Scientist: The target is a bacterial lactoylglutathione lyase-like lyase: MLDHAILTVSNIEVSVAFYEAALKPLSIKFLAPYKGSDGHPDLWGFGTGKNIFFWLKHGKPHPEAIHLGFVAESNDVVDAFYKASIAAGAKENISPRARIEYYPGYYAADVFDPDGYSFEAVHKN

The starting nanobody, numbered sequentially along its chain, is: QLQLVETGGGLVKPGGSLRLSCVVSGFDISNSWMAWVRQAPGKELEWVSDINVRVGEIYYADSVKGRFTISTDNAKNTLYLQMSSLKPEDTAVYYCARESLWEPGVYDYWGQGTQVTVSS

Here is the predicted structure of the unmutated complex.
């Protein structure tokens, strides 16, 4: 099981605001910054409840290297995720639909973040 | 240079009230989960409540729900615990603590504690 991911973004303020808006339909919130010391970077932590599992770090982005999928509780949440992401400035990639090429119950939407990272919300029926 | 200093403990009769305070220096409490944890005589540490002001999330142990209220004054960097309807089983040393961002239920900084004694 994946414990956490760290995404390197070019502008922390822009990306924190973006992910706060885009991930809100998934009930994922900006929970806390982490101040680094002794060469450890600062991080900005997103999660649910007390669980922080998605971190941002400042640096040079590598958008071609990774794609992230977030769990959505329903197809309606996938739709809400897409709408919120586009409203926050995401570039569209795949609008909400069944991904029958995987299996009929795979419902997802996919966008690009401010640095060009692709990410999706997926509900598996 | 992180410091957490609890005050407000004392002796109170059953049914009474107390307000604990924890003054924090060295970090901004609004960037953390802050907690109250207690230890009754001869018992293990028991989590009481925690709060993250940034996201408006508050949790209570079942044993204190409806009787205790956690809150903050961010301008004073101070955490509070308002305790009402106190019972003898609430007798404990009460600690203010910062909860780890890496593991829920793990505390990386503690105050010295303040004694609360509930007896007739």
């Amino acid at each position: 099981m994946l414990d956490h991911a760290i995404l390197t973004v070019s502008n922390i303020e822009v990306s924190v605001a973006f992910y706060e808006a885009a991930l809100k339909p998934l009930s994922i919130k900006f929970l806390a910054p982490y101040k680094g010391s002794d060469g450890h970077p600062d991080l900005w932590g997103f999660g649910t409840g007390k669980n922080i599992f998605f971190w941002l770090k400042h640096g040079k982005p590598h958008p071609e290297a990774i794609h992230l999928g977030f769990v959505a509780e329903s197809n309606d949440v996938v739709d809400a995720f897409y709408k919120a992401s586009i409203a926050a400035g995401a570039k569209e990639n795949i609008s909400p639909r069944a991904r029958i090429e995987y299996y009929p119950g795979y419902y997802a939407a996919d966008v690009f973040d401010p640095d060009g990272y692709s990410f999706e919300a997926v509900h598996k029926n | 240079q992180l410091q957490l200093v609890e005050t407000g403990g004392g002796l109170v009769k059953p049914g009474g009230s107390l307000r604990l305070s924890c003054v924090v220096s060295g970090f901004d409490i609004s960037n953390s989960w802050m907690a109250w944890v207690r230890q009754a005589p001869g018992k293990e540490l028991e989590w009481v409540s925690d709060i993250n002001v940034r996201v408006g999330e508050i949790y209570y142990a079942d044993s204190v729900k409806g009787r205790f209220t956690i809150s903050t004054d961010n301008a004073k960097n101070t955490l509070y615990l308002q305790m009402s309807s106190l019972k003898p089983e609430d007798t404990a040393v009460y600690y203010c603590a910062r909860e780890s961002l890496w593991e829920p239920g793990v505390y990386d900084y503690w105050g010295q504690g303040t004694q609360v004694t509930v007896s007739s």

Colleague: Everything said here about structures and binding comes from computed predictions, not measurements.

Scientist: What does E57D do in the binder's CDR2?

Colleague: It ranks higher than the start and becomes the parent, the design that further swaps build on. Both glutamate and aspartate form a salt bridge with target K29. The shorter side chain may hold that charge with less freedom to move, but the contacts alone don't explain the gain.

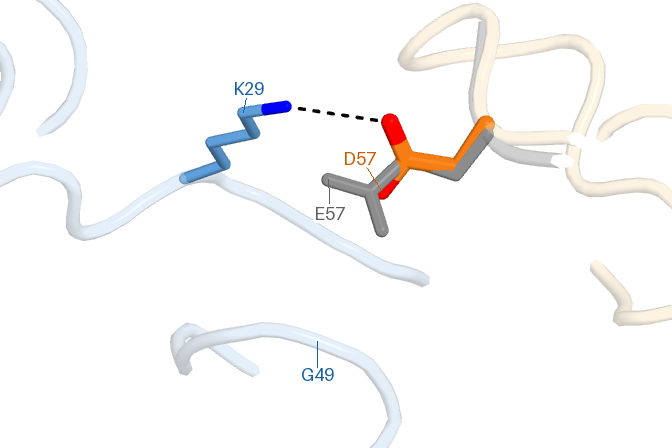
E57D beside target K29 and G49, with the old side chain gray, the new one orange and target residues blue. Here and below, any dashes link polar atoms that lie close in one sampled model; a bond that most other predictions lack is treated as absent in the text.

Scientist: And N31E, in CDR1?

Colleague: That design scores level with the parent, so N31 stays. Either side chain rests against target P33, and the added charge finds no partner.

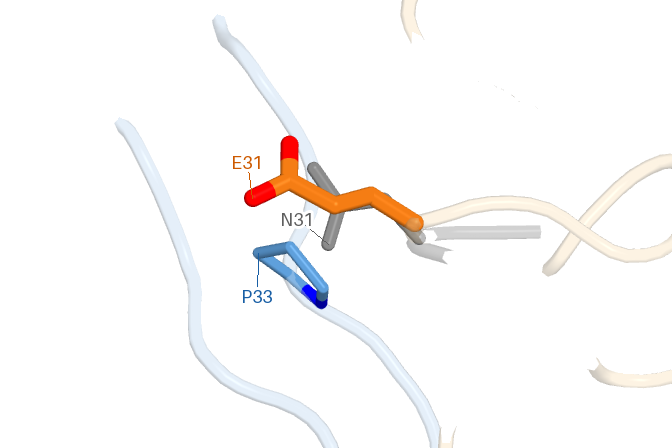
N31E beside target P33.

Scientist: How does W102L fare in CDR3?

Colleague: It is predicted to weaken binding, so we keep W102. The tryptophan lies against target Y34, L43 and W55, whereas the smaller leucine misses L43. Binder R54 gains a salt bridge to target E20, apparently too little to offset a poorer fit on this hydrophobic patch.

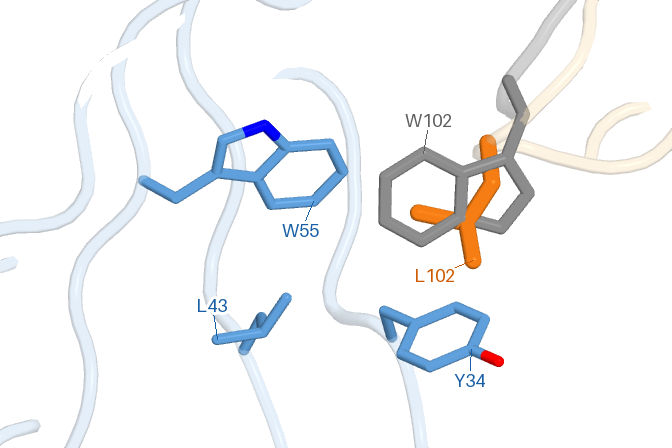
W102L with target Y34, L43 and W55.

Scientist: What about N52T in CDR2?

Colleague: This swap scores above the parent and is carried forward. Asparagine's hydrogen bond to the backbone of target L31 gives way to threonine packing against target K50. Binder W33 also picks up target L31 and I52, and binder R54 pairs with target E20. The compact threonine may let its neighbours settle more closely.

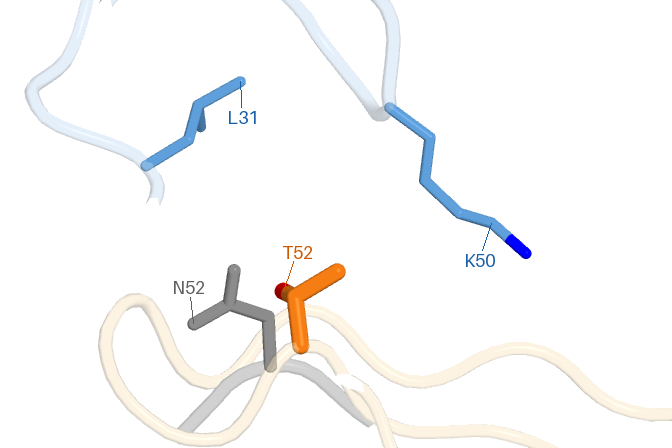
N52T with target L31 and K50.

Scientist: Staying in that loop, what comes of R54F?

Colleague: It ranks lower, and R54 remains. The arginine forms a salt bridge with target E20, and both packs against target F30 and hydrogen-bonds to its backbone. Phenylalanine touches target F30 and P33 but makes neither polar link, and binder W33 loses target L31. A rigid ring here may disturb the packing nearby.

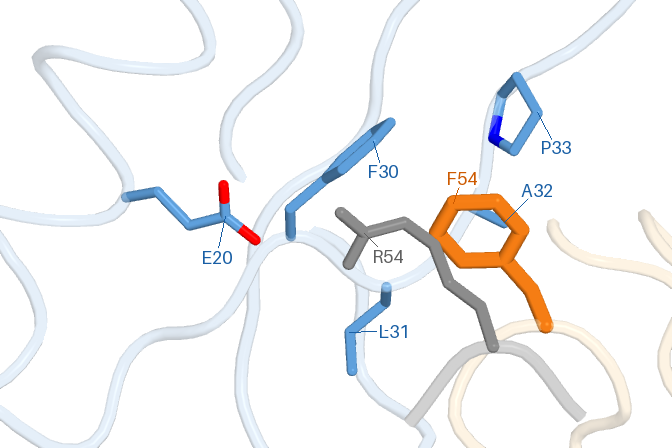
R54F among target E20, F30, L31, A32 and P33.

Scientist: What happens with W102F?

Colleague: The ranking is essentially unchanged, and the parent keeps tryptophan. Phenylalanine holds target Y34 and W55 while giving up L43, just as leucine does. Losing L43 therefore need not be costly, and a flat ring may suit those two aromatics better than a branched side chain.

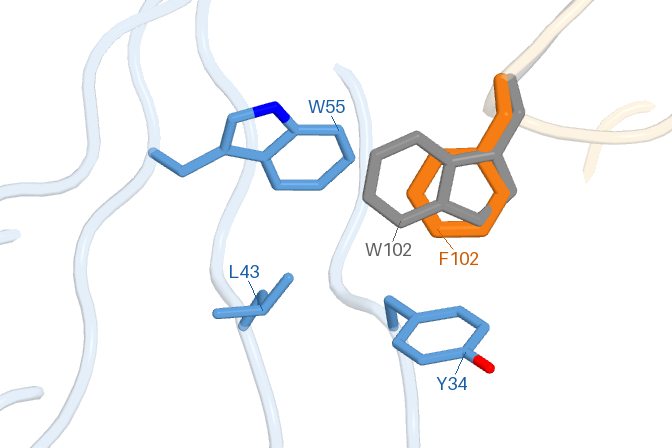
W102F with target Y34, L43 and W55.

Scientist: Suppose position 57 goes back, with D57E?

Colleague: It scores about the same, so D57 stays. The salt bridge to target K29 persists, and aspartate's earlier advantage seems to depend on the surrounding sequence. Binder R54 loses its links to target E20 and the F30 backbone, which suggests that they contribute little.

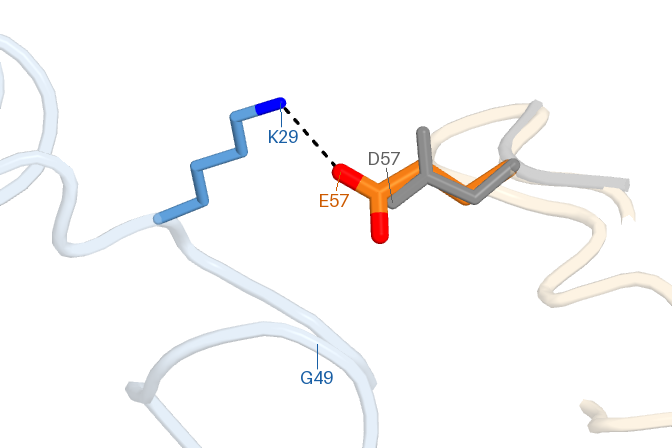
D57E beside target K29 and G49.

Scientist: How about P104W in CDR3?

Colleague: That design scores below the parent and is set aside. Proline and tryptophan both lean on target K50, so the extra bulk reaches no new partner. Proline may help shape the loop, though the contacts don't settle the cause.

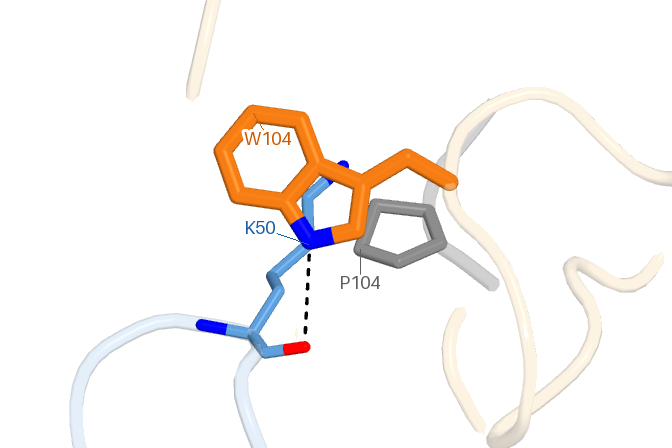
P104W beside target K50.

Scientist: Where does W102Y land?

Colleague: Far below the parent, so W102 is retained. Of target Y34, L43 and W55, tyrosine keeps only Y34, and binder R54 loses its polar links to target E20 and F30. Since phenylalanine is tolerated, the likely problem is the added hydroxyl, which may sit poorly on this hydrophobic patch and shift the ring off W55.

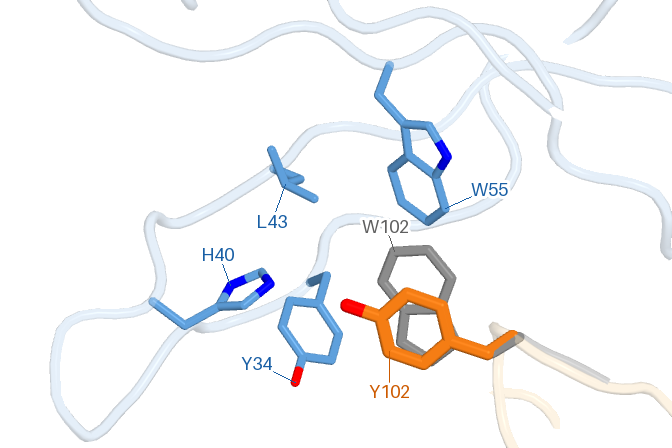
W102Y with target Y34, H40, L43 and W55.

Scientist: What is the effect of W33M in CDR1?

Colleague: It is predicted to strengthen binding, and this design becomes the parent. Methionine meets the same target residues as tryptophan: L31, K50 and I52. Around it, binder D50 now packs against target K50, while binder T52 moves from that lysine to target L31. A slimmer, flexible side chain plausibly lets this cluster fit together better.

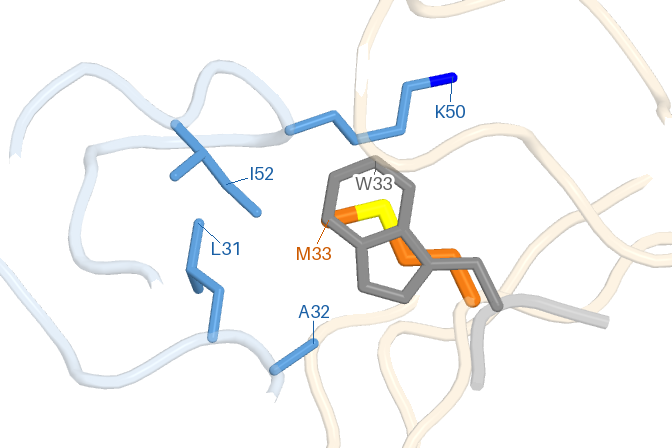
W33M among target L31, A32, K50 and I52.

Scientist: And R54Y on that parent?

Colleague: It ranks far lower and is dropped. Here arginine only packs against target F30, and tyrosine adds target P33. Binder P104 gains target N51, but binder M33 and T52 both lose target L31. Both aromatic swaps at 54 thus reach P33 while costing contact with L31, which may be the more valuable partner.

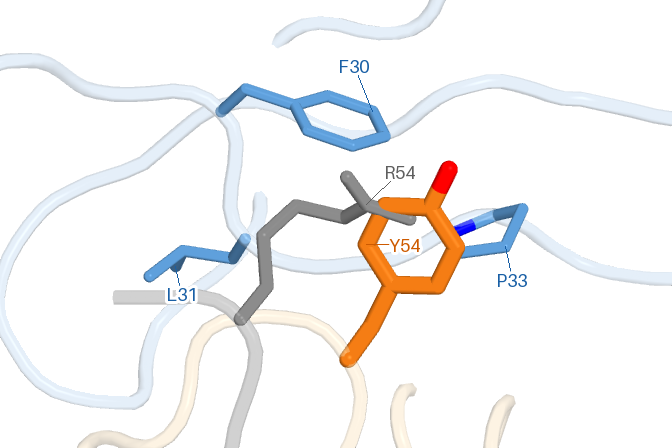
R54Y with target F30, L31 and P33.

Scientist: What does L101M do in CDR3?

Colleague: Predicted binding weakens, so L101 stays. Leucine sits against target A32, Y34 and I52. Methionine keeps these and adds target P33 and W55, while binder M33 loses target K50. Touching more residues need not mean fitting better, and the longer chain may unsettle its neighbours or cost more to hold still.

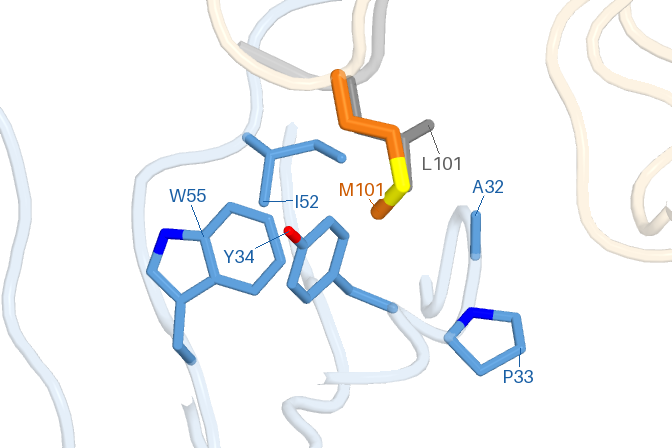
L101M among target A32, P33, Y34, I52 and W55.

Scientist: How does T52D compare?

Colleague: It scores far below the parent, which keeps T52. Threonine rests on target L31, but the aspartate design cannot be placed reliably on the target, so its contacts are unknown. One possible cause is the cost of burying a charge beside a leucine.

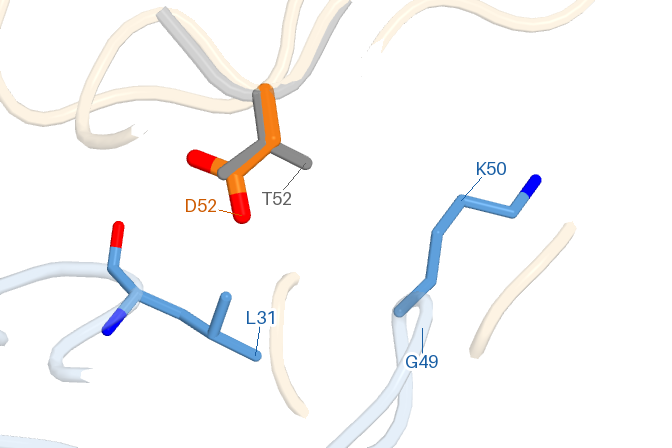
T52D laid onto the parent's pose, with target L31, G49 and K50.

Scientist: Back in CDR1, what about N31W?

Colleague: This one ranks lower and isn't kept. Tryptophan touches only target P33, as asparagine does, so the contacts offer no clear reason for the drop.

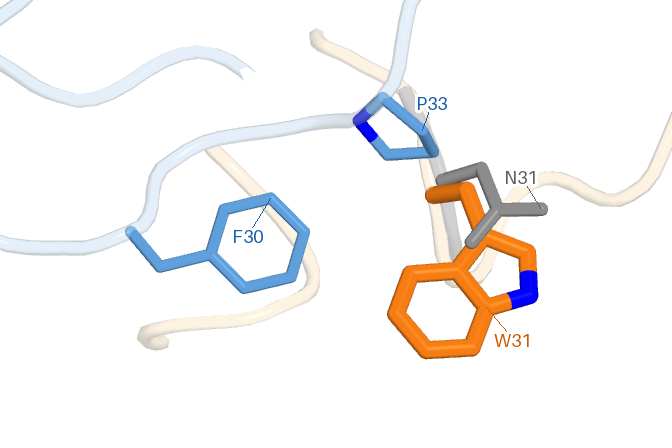
N31W near target F30 and P33.

Scientist: What does W102M give?

Colleague: Roughly a tie, leaving the parent in place. Methionine retains target Y34 and W55 and lets go of L43. An aromatic ring appears unnecessary, perhaps because a flexible nonpolar chain can adapt to this surface in a way leucine cannot.

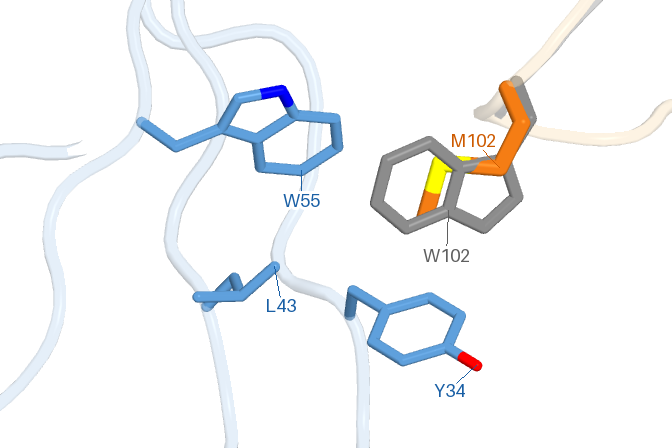
W102M with target Y34, L43 and W55.

Scientist: And N31D?

Colleague: It ranks alongside the parent, and N31 remains. Aspartate lies against target P33 just as asparagine does. As with glutamate, a negative charge here seems to make little difference.

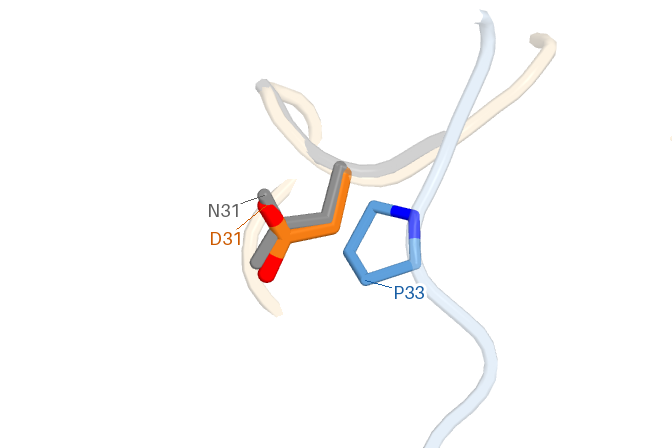
N31D beside target P33.

Scientist: Which design is best overall?

Colleague: The one carrying E57D, N52T and W33M. It ranks far higher than the start, and its interface is predicted with confidence. Its sequence is: QLQLVETGGGLVKPGGSLRLSCVVSGFDISNSMMAWVRQAPGKELEWVSDITVRVGDIYYADSVKGRFTISTDNAKNTLYLQMSSLKPEDTAVYYCARESLWEPGVYDYWGQGTQVTVSS

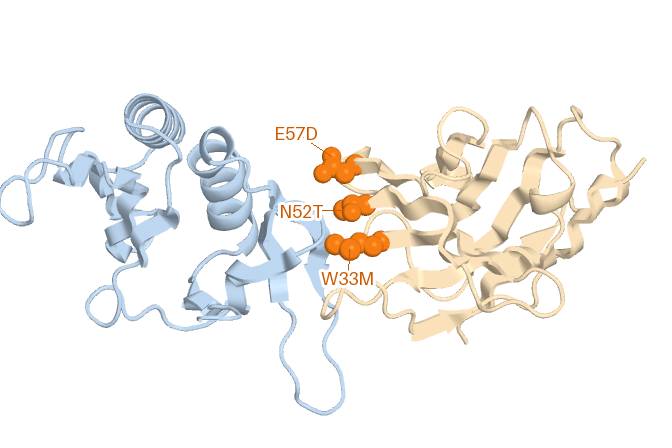
The whole final complex, with the target pale blue, the binder pale orange and the side chains from W33M, N52T and E57D as orange spheres.

Scientist: So what does this target want from a binder?

Colleague: The predictions favor acidic partners for two target lysines, along with well-fitted nonpolar packing across the target's strands. Target K50 forms salt bridges with binder D50 and E99 and is flanked by binder M33, Y59 and P104, although no swap tests D50, E99 or Y59. Target K29 pairs with an acid at binder position 57, where aspartate does at least as well as glutamate.

For packing, they favor methionine at binder position 33 and threonine at 52 against target L31, and leucine at 101 against target A32, Y34 and I52. Binder position 102 does best with a hydrophobic side chain spanning target Y34 and W55, with tryptophan, phenylalanine and methionine ranking alike. Binder position 31 accepts asparagine or either acid.

On the binder, the predictions argue most strongly against aspartate at 52 and tyrosine at 54 or 102. They also prefer arginine to phenylalanine at 54, and disfavor tryptophan at 31 or 104, methionine at 101 and leucine at 102. Preserving the fit around target L31, K50 and W55 appears to matter more than reaching additional residues.